Antibody Fv designs against a bacterial YlxR family protein

The starting design was an antibody Fv, modelled with loops from both chains against a partly helical face of a bacterial YlxR family protein.

Target sequence: MAKARRTPVRTCVACRQEAGKGELIRLVRTRDGAVTLDRTGRASGRGAYVHADGACLEVARKKRSIERALRAGMPPELWSEIGA

Starting design: VH: QVQLVQSGAEVKKPGASVKVSCKASGYTLTDYVYHWVRQAPGQGLEWMGTIIPLYDITNYAQKFQGRVSMTRDTSTSTVYMELSSLRYEDTAVYYCARPPWGYSGPFGGGGRNTLDYWGQGTLVTVSS VL: QSVLTQPASVSGSPGQSITISCTGTSSIFGFYNYLSWYQQHPGKAPKLMIYEVSKRASGVSSRFSGSKSGNTASLTISGLQAEDEADYYCFSYTKNLNYVFGGGTKLTVL

Predicted complex (target, then binder):
């Protein structure tokens, strides 16, 4: 008997652990180069994932993990929006 | 077994400093974050600060800024909290705590912003 | 005063349901579900009961449930038992690696 399919996994850019997509915040770079919060998980473009927790957010901010993954800058207001 | 074992009770005079240790066993210290929480007699829980040992990143509650220092020693798997310029109102039980999952834990770990594993607590009494 | 406000005390009789509230700001209760609940008996370390607003920690009785509405989280204990008599705290991440406890609620079982 096949086991139930697990949710798709992604890697947190801060802690480098795999997690289900529902546990992670997704930031996406759109075609025009802007970085936005992907609240649905379905936005087109290159994505970067980070845990919604204080430690991973602080690591990502200090190490510029999202910026490196997306090769784009994080708008300051976007940090406030994700609780960083 | 996942454990946090703290140093023993201390009696200090006003104006002194105290350094409480919290030894992690059963896992790698740097895979987790650690919180320090205190509780004065008959009072509620008070978050003091957090350390991320992997990167030596700390943040402290505003109330303790300038008086508290949180450090780690990876070779002994220990985090420390040092509180200086002690006052009578600093008499409390001091706890270290961590979430259930760390950086190298399994998939699907809710509760990463929680305090699931607690040390046994360290009573610090400030008395003349 | 704490950013998370709890009543100082609540009481109930065995078998009843009681609810303990924790009220904060929209920044705490907005996009993220960071709030957790802890039970503490005298002389013991706190125990995690509920995380992410409504999820029970491992080994916690289904008599404990959590919810939120607006800027208020609630811990509900059904089928109240004598051993439920304890102090209860809500706790949440806020921002910038900063965290806060509610002031605590003493539950008395009559």
């Amino acid at each position: 008997m096949a086991k139930a399919r697990r949710t798709p996994v992604r890697t947190c850019v801060a802690c480098r652990q795999e997690a289900g997509k529902g546990e992670l915040i997704r930031l996406v770079r759109t075609r025009d180069g802007a970085v936005t919060l992907d609240r649905t998980g379905r936005a087109s473009g290159r994505g970067a994932y980070v845990h919604a927790d204080g430690a991973c957010l602080e690591v990502a901010r200090k190490k510029r993990s999202i910026e490196r993954a997306l090769r784009a800058g994080m708008p300051p207001e976007l940090w406030s929006e994700i609780g960083a | 077994q996942v454990q946090l074992v703290q140093s023993g009770a201390e009696v200090k005079k006003p104006g002194a400093s105290v350094k409480v240790s919290c030894k992690a066993s059963g896992y790698t210290l740097t895979d987790y974050v650690y919180h320090w929480v205190r509780q004065a007699p008959g009072q509620g829980l008070e978050w003091m600060g957090t350390i991320i040992p992997l990167y030596d990143i700390t943040n402290y509650a505003q109330k303790f800024q300038g008086r508290v220092s949180m450090t780690r020693d990876t070779s002994t798997s220990t985090v420390y909290m040092e509180l200086s310029s002690l006052r009578y109102e600093d008499t409390a039980v001091y706890y270290c705590a961590r979430p259930p999952w760390g950086y190298s834990g399994p998939f699907g770990g809710g509760g990463r912003n929680t305090l699931d594993y607690w040390g046994q607590g360290t009573l610090v009494t400030v008395s003349s | 005063q704490s950013v998370l406000t709890q009543p100082a005390s609540v009481s109930g009789s065995p078998g009843q349901s009681i609810t303990i509230s924790c009220t904060g700001t929209s920044s705490i209760f907005g996009f993220y579900n960071y709030l957790s609940w802890y039970q503490q008996h005298p002389g013991k370390a706190p125990k995690l009961m509920i995380y992410e607003v409504s999820k029970r920690a491992s080994g916690v009785s289904s008599r404990f449930s959590g919810s939120k509405s607006g800027n208020t989280a609630s811990l509900t204990i059904s089928g109240l038992q004598a051993e439920d008599e304890a102090d209860y705290y809500c706790f949440s991440y806020t921002k910038n690696l900063n965290y806060v406890f509610g002031g605590g609620t003493k539950l008395t079982v009559l």

Numbering is sequential along each chain, not by an antibody scheme. Binder residues are marked VH or VL, and unmarked residues are the target's. All structures and effects on binding were computed, and none was measured.

In CDR-H2, VH I52, VH Y55 and VH I57 lay along the target helix at A55, V59, K62 and K63. In CDR-H3, VH R112 formed a salt bridge with D53, and VH N113 hydrogen-bonded to the backbone of A52 and G54. In CDR-L1, VL Y32 rested on I25, A52 and I82, while VL Y93 and VL L97 of CDR-L3 met G54. Each round edited the template, meaning the best design so far.

Round 1. The edit was VH W101F, in CDR-H3, and the predicted outcome was essentially no change in binding. Neither aromatic ring held a steady contact with the target, so in this pose there was apparently little to lose. The template was kept.

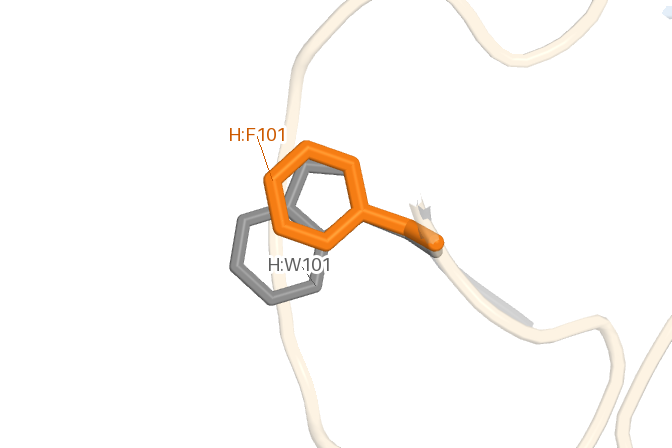
VH W101F, with no target residue near enough to draw; close-ups show old side chains in gray, new ones in orange and target residues in blue. Here and below, any dashes link polar atoms that lie close in one sampled model; only those that persist from model to model count as bonds in the text.

Round 2. VL Y93K was scored against the template, and its predicted binding was far worse. The tyrosine had covered G54 and G83 and hydrogen-bonded to the G83 backbone. The lysine variant could not be placed reliably, so a poor fit between its charge and this glycine-rich patch is only a guess. It was dropped.

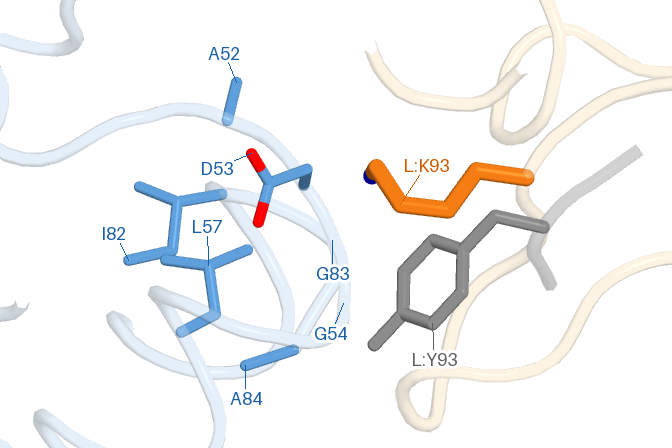
VL Y93K beside D53, G54, L57 and G83.

Round 3. The form with VH G105S and VL Y93I was predicted to perform on a par with the template, which stayed. The isoleucine only grazed D53 and G54 and lacked the bond to G83, but VH S105 made a backbone hydrogen bond to Q17, and VL L97 reached L57 and R61. Gains may have offset losses.

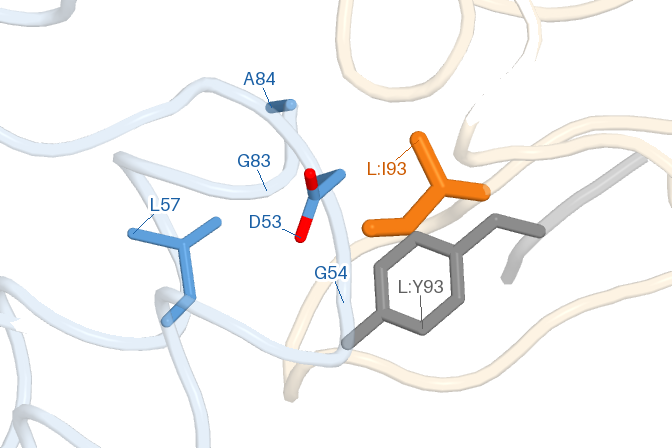
VL Y93I beside D53, G54, L57 and G83.

Round 4. With VH Y103G in CDR-H3, predicted binding was about unchanged. Removing the ring removed its contacts with C15 and C56, but VH F107 took them over, which probably explains the tolerance. The edit was not kept.

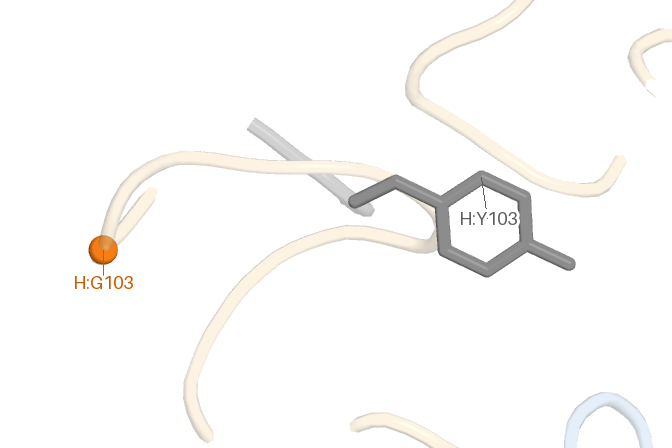
VH Y103G, with the old binder overlaid on the new pose and no target residue near enough to draw.

Round 5. The model suggested that VH P99Q, at the base of CDR-H3, tightened binding. The proline had made no steady contact, and the glutamine only brushed A55. However, the pose shifted and VH W101 settled on C15 and V59, while VH V33, VH N113 and VL F31 gave up contacts. The gain was probably indirect: replacing a rigid proline may have let the loop seat its tryptophan on nonpolar surface. This became the template.

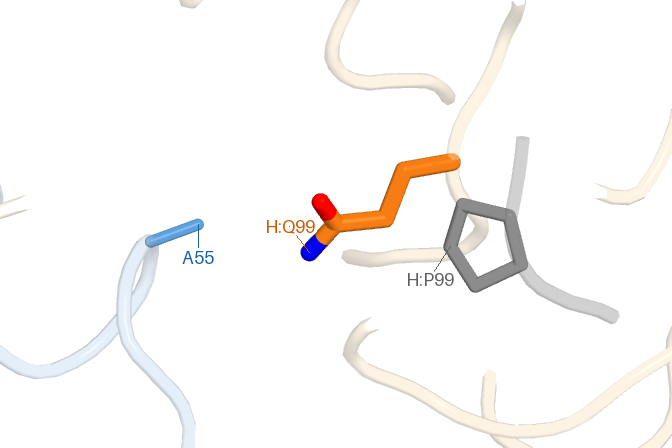
VH P99Q beside A55.

Round 6. VH I57L and VH R112Q were made together, and the predicted outcome was a decline. The leucine lay on V59 and K62 just as the isoleucine had. The glutamine still touched D53, but lacked the arginine's salt bridge and its hydrogen bond to H51. The pose shifted, and VH Q99 bonded to D53. The lost charge was the likelier cause, though not isolated, and the pair was dropped.

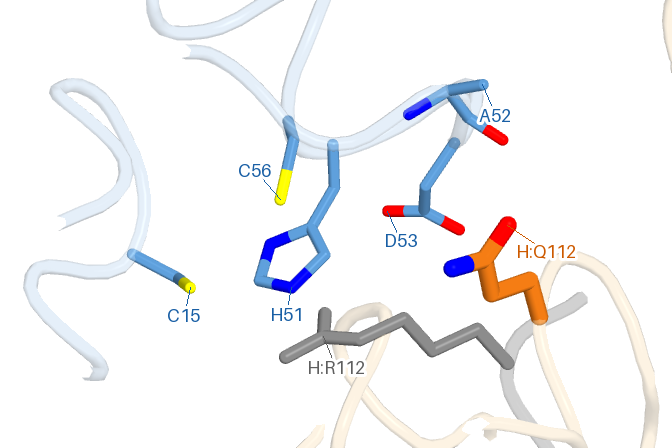
VH R112Q beside H51, A52 and D53.

Round 7. The variant with VH R112N and VL Y32G was judged worse in predicted binding and was set aside. The asparagine touched D53 with no salt bridge, and the glycine left A52, where the tyrosine had rested. VH N113 also lost its hold on D53 and G54. Either edit could have been responsible.

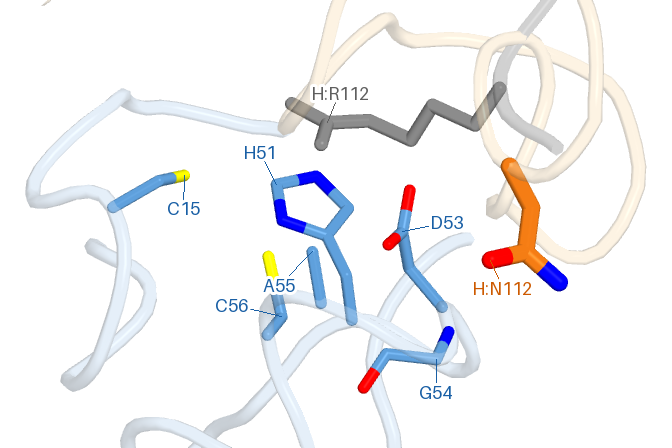
VH R112N beside H51, D53 and G54.

Round 8. The VL Y32T form was predicted to perform worse than the template. Threonine scarcely reached A52, and VL Y93 lost its hydrogen bond to G83. The large ring may both cover the target and help position CDR-L3. The tyrosine stayed.

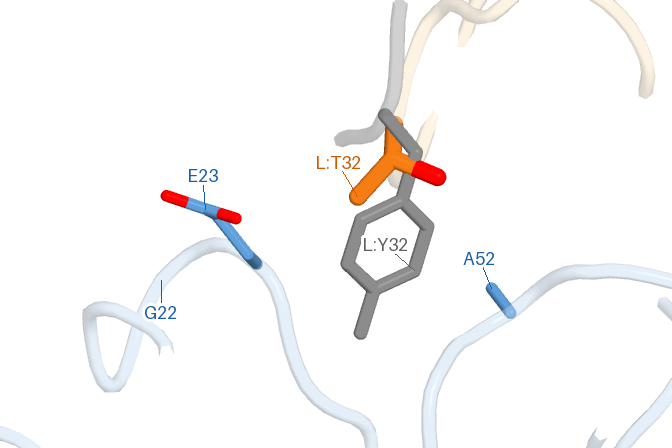
VL Y32T near G22, E23 and A52, with the old binder overlaid on the new pose.

Round 9. With VH Y103W, predicted binding stayed about level, and the template stood. Both rings lay against Q17, so the larger one seemed to find nothing more to cover.

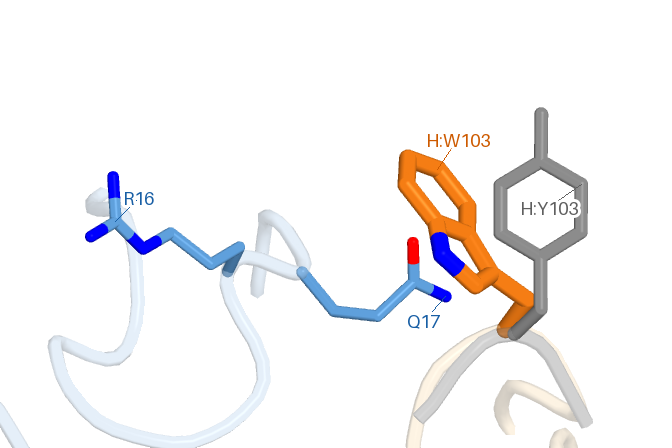
VH Y103W beside R16 and Q17.

Round 10. Modelling suggested that VH I57E with VL N96M loosened binding greatly. The glutamate formed a salt bridge with K62, but sat close to the like-charged E58 and gave up the nonpolar contact with V59. The methionine traded a hydrogen bond to R61 for contact with A84. Repulsion and the lost bond may both have outweighed the new salt bridge. Neither edit was kept.

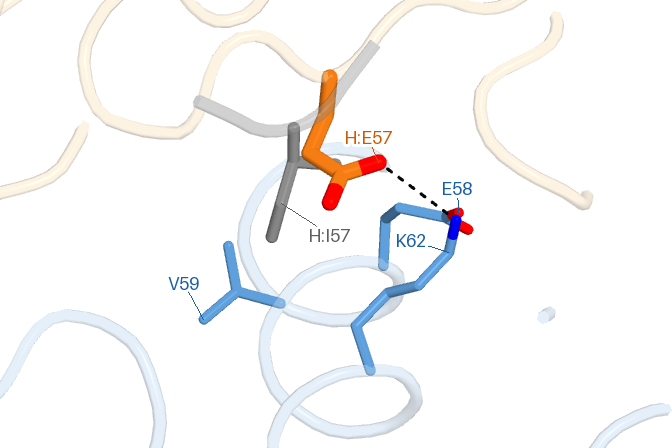
VH I57E beside E58, V59 and K62.

Round 11. The edits were VL Y32N and VL Y99D, and the predicted outcome was a large decline. The asparagine hardly met A52, and the aspartate lost the tyrosine's light touch on G54 and A55. VH R112, VH N113 and VL L97 lost contacts too. Removing both rings, and adding negative charge on a face carrying D53 and E58, plausibly unsettled the site. The pair was discarded.

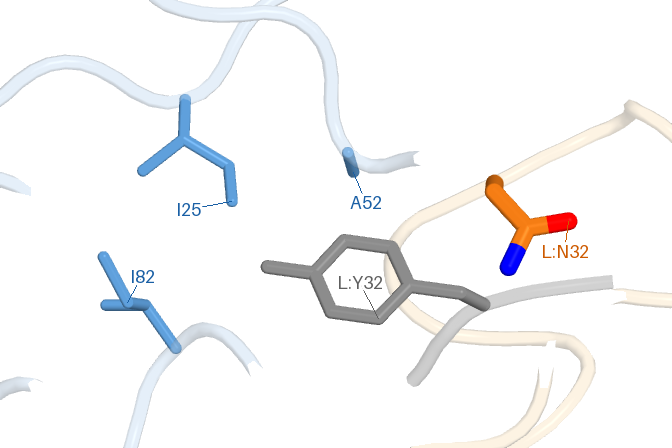
VL Y32N beside I25, A52 and I82.

Round 12. VH I57Q with VL Y93L was judged about equivalent in predicted binding, leaving the template in place. The neutral glutamine kept the contacts with V59 and K62, and the leucine covered G54 without bonding to G83. In a shifted pose, VH Y55 bonded to the A14 backbone and the VH T58 backbone to K62, perhaps compensating as VH W101 left V59.

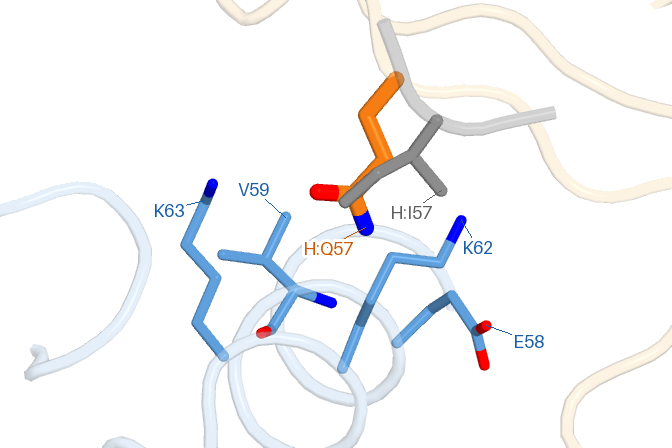
VH I57Q beside E58, V59, K62 and K63.

Round 13. The VH R112E form was predicted to perform far worse than the template and was dropped. The glutamate made no steady contact where arginine had held H51 and D53. The pose moved, and the bonds from VH N113 to G54 and from VL Y93 to G83 disappeared. Repulsion from D53 was the natural inference.

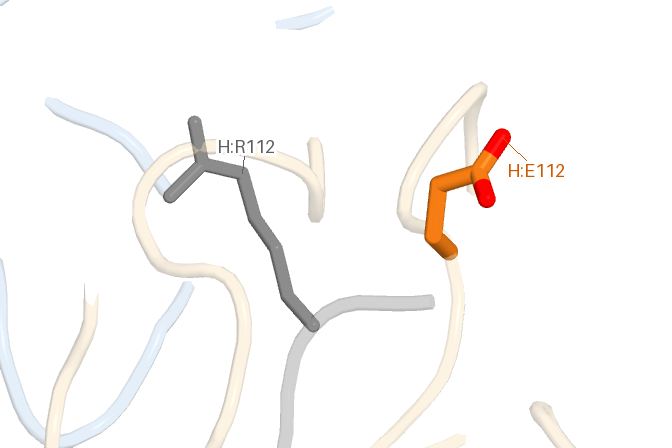
VH R112E, with the old binder overlaid on the new pose and no target residue near enough to draw.

Round 14. With VH R112S, predicted binding deteriorated, though less than with glutamate. The short serine only skimmed D53, and a new hydrogen bond from VH Q99 to D53 apparently could not replace the salt bridge and the bond to H51. The arginine stayed.

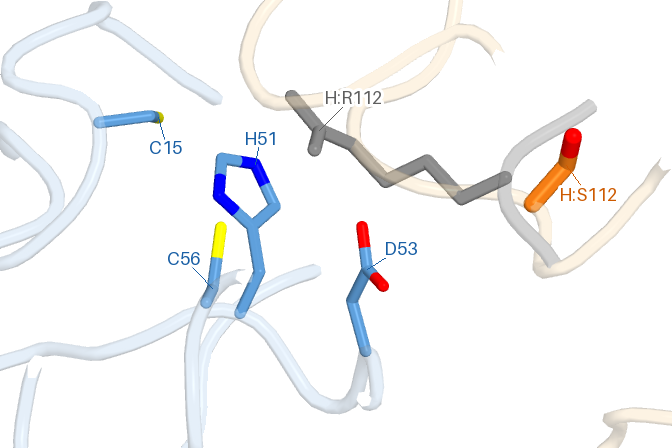
VH R112S beside H51 and D53.

Round 15. The model suggested that VH I57L with VL I28D tightened binding, and the pair entered the template. The leucine kept V59 and K62 and extended to K63, while the VH T58 backbone bonded to K62. In CDR-L1, the aspartate replaced an isoleucine with no steady contact and lightly touched R39, whose opposite charge may have helped. Neither edit was tried alone, so neither could take the credit.

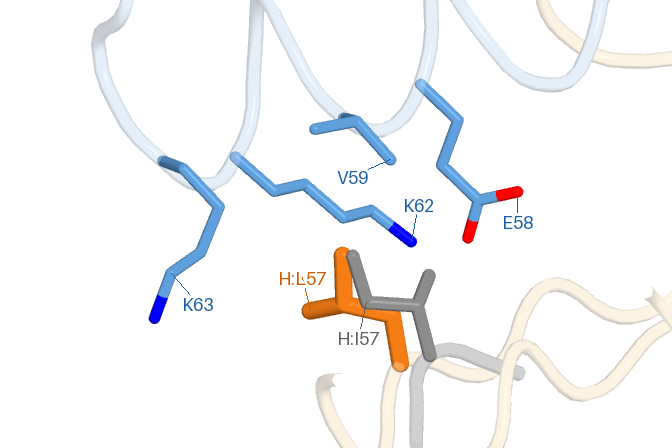
VH I57L beside E58, V59, K62 and K63.

Round 16. The edits were VH T58S and VH Y103P, and the predicted outcome was little change. The serine lost the backbone bond to K62 and only grazed E58, while the proline replaced ring contact with a backbone hydrogen bond to Q17. VH I52 reached V59, but VH R112 lost its bond to Q17 and VH N113 left D53 and G54. The contacts did not explain why these losses cost so little. The template stayed.

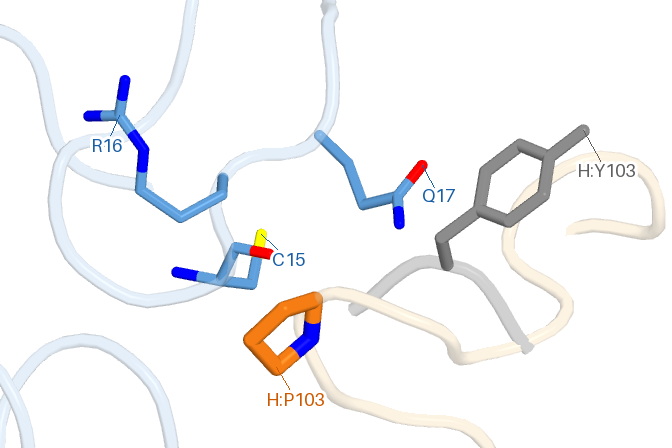
VH Y103P near C15, R16 and Q17, with the old binder overlaid on the new pose.

Round 17. VH W101F with VH Y103G was judged about equal in predicted binding and was not adopted. The phenylalanine kept C15, A55 and V59 but not the tryptophan's A14 and C56. The glycine barely met Q17, and VH R112 lost its bond there. A smaller ring seemed enough to cover the middle of this patch.

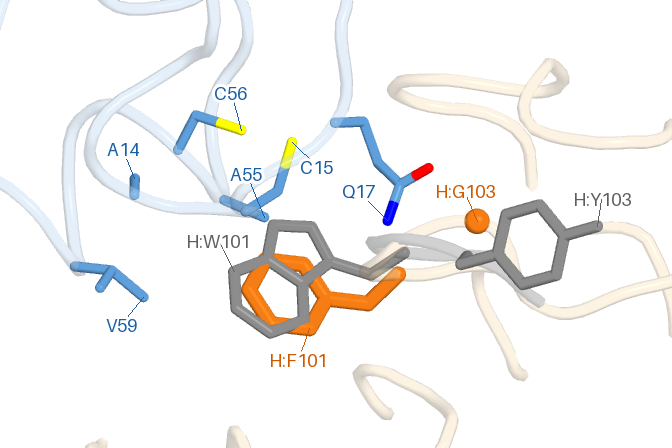
VH W101F and VH Y103G beside A14, C15, Q17, A55, C56 and V59.

The best design overall came from round 15 and carried VH I57L, VH P99Q and VL I28D. Its predicted binding was far better than the start's, and its interface was modelled with confidence.

Final design: VH: QVQLVQSGAEVKKPGASVKVSCKASGYTLTDYVYHWVRQAPGQGLEWMGTIIPLYDLTNYAQKFQGRVSMTRDTSTSTVYMELSSLRYEDTAVYYCARQPWGYSGPFGGGGRNTLDYWGQGTLVTVSS VL: QSVLTQPASVSGSPGQSITISCTGTSSDFGFYNYLSWYQQHPGKAPKLMIYEVSKRASGVSSRFSGSKSGNTASLTISGLQAEDEADYYCFSYTKNLNYVFGGGTKLTVL

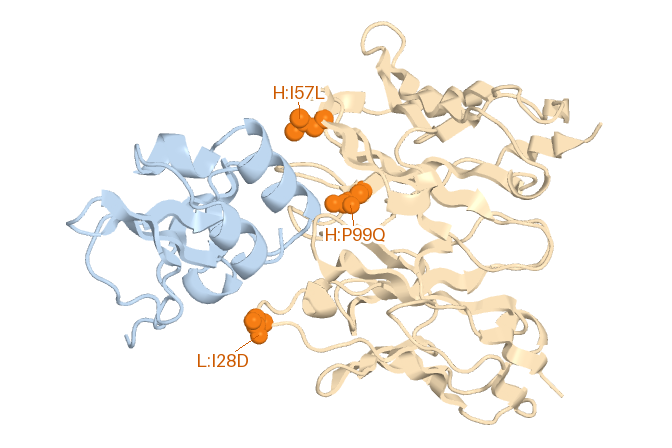
The whole final complex, with the target pale blue, the binder pale orange and the side chains that differ from the start as orange spheres.

The predictions favored a binder centred on the target stretch from H51 to K63. The clearest preference was for arginine at VH 112, paired with D53 and bonded to H51. Neutral replacements, alone or with other edits, fared worse, and glutamate far worse. Glutamine was favored over proline at VH 99, and its arrival brought VH W101 onto the patch around C15 and V59, where phenylalanine also appeared to serve. VH 57 suited an uncharged side chain along V59 and K62, whereas VH 103 tolerated anything tried, from glycine to tryptophan.

On the light chain, the predictions favored keeping tyrosine at VL 32, although in the final model VL F31 covered A52 and VL F29 lay on I25, L37, E81 and I82. Neither phenylalanine was edited. VL 93 accepted tyrosine or, in paired edits, an aliphatic residue near G54. The choices to avoid were lysine at VL 93, small residues at VL 32 and acid facing D53. Acids at VH 57 and VL 99 were also suspect, though seen only in pairs, while the aspartate at VL 28, near R39, was part of a predicted gain.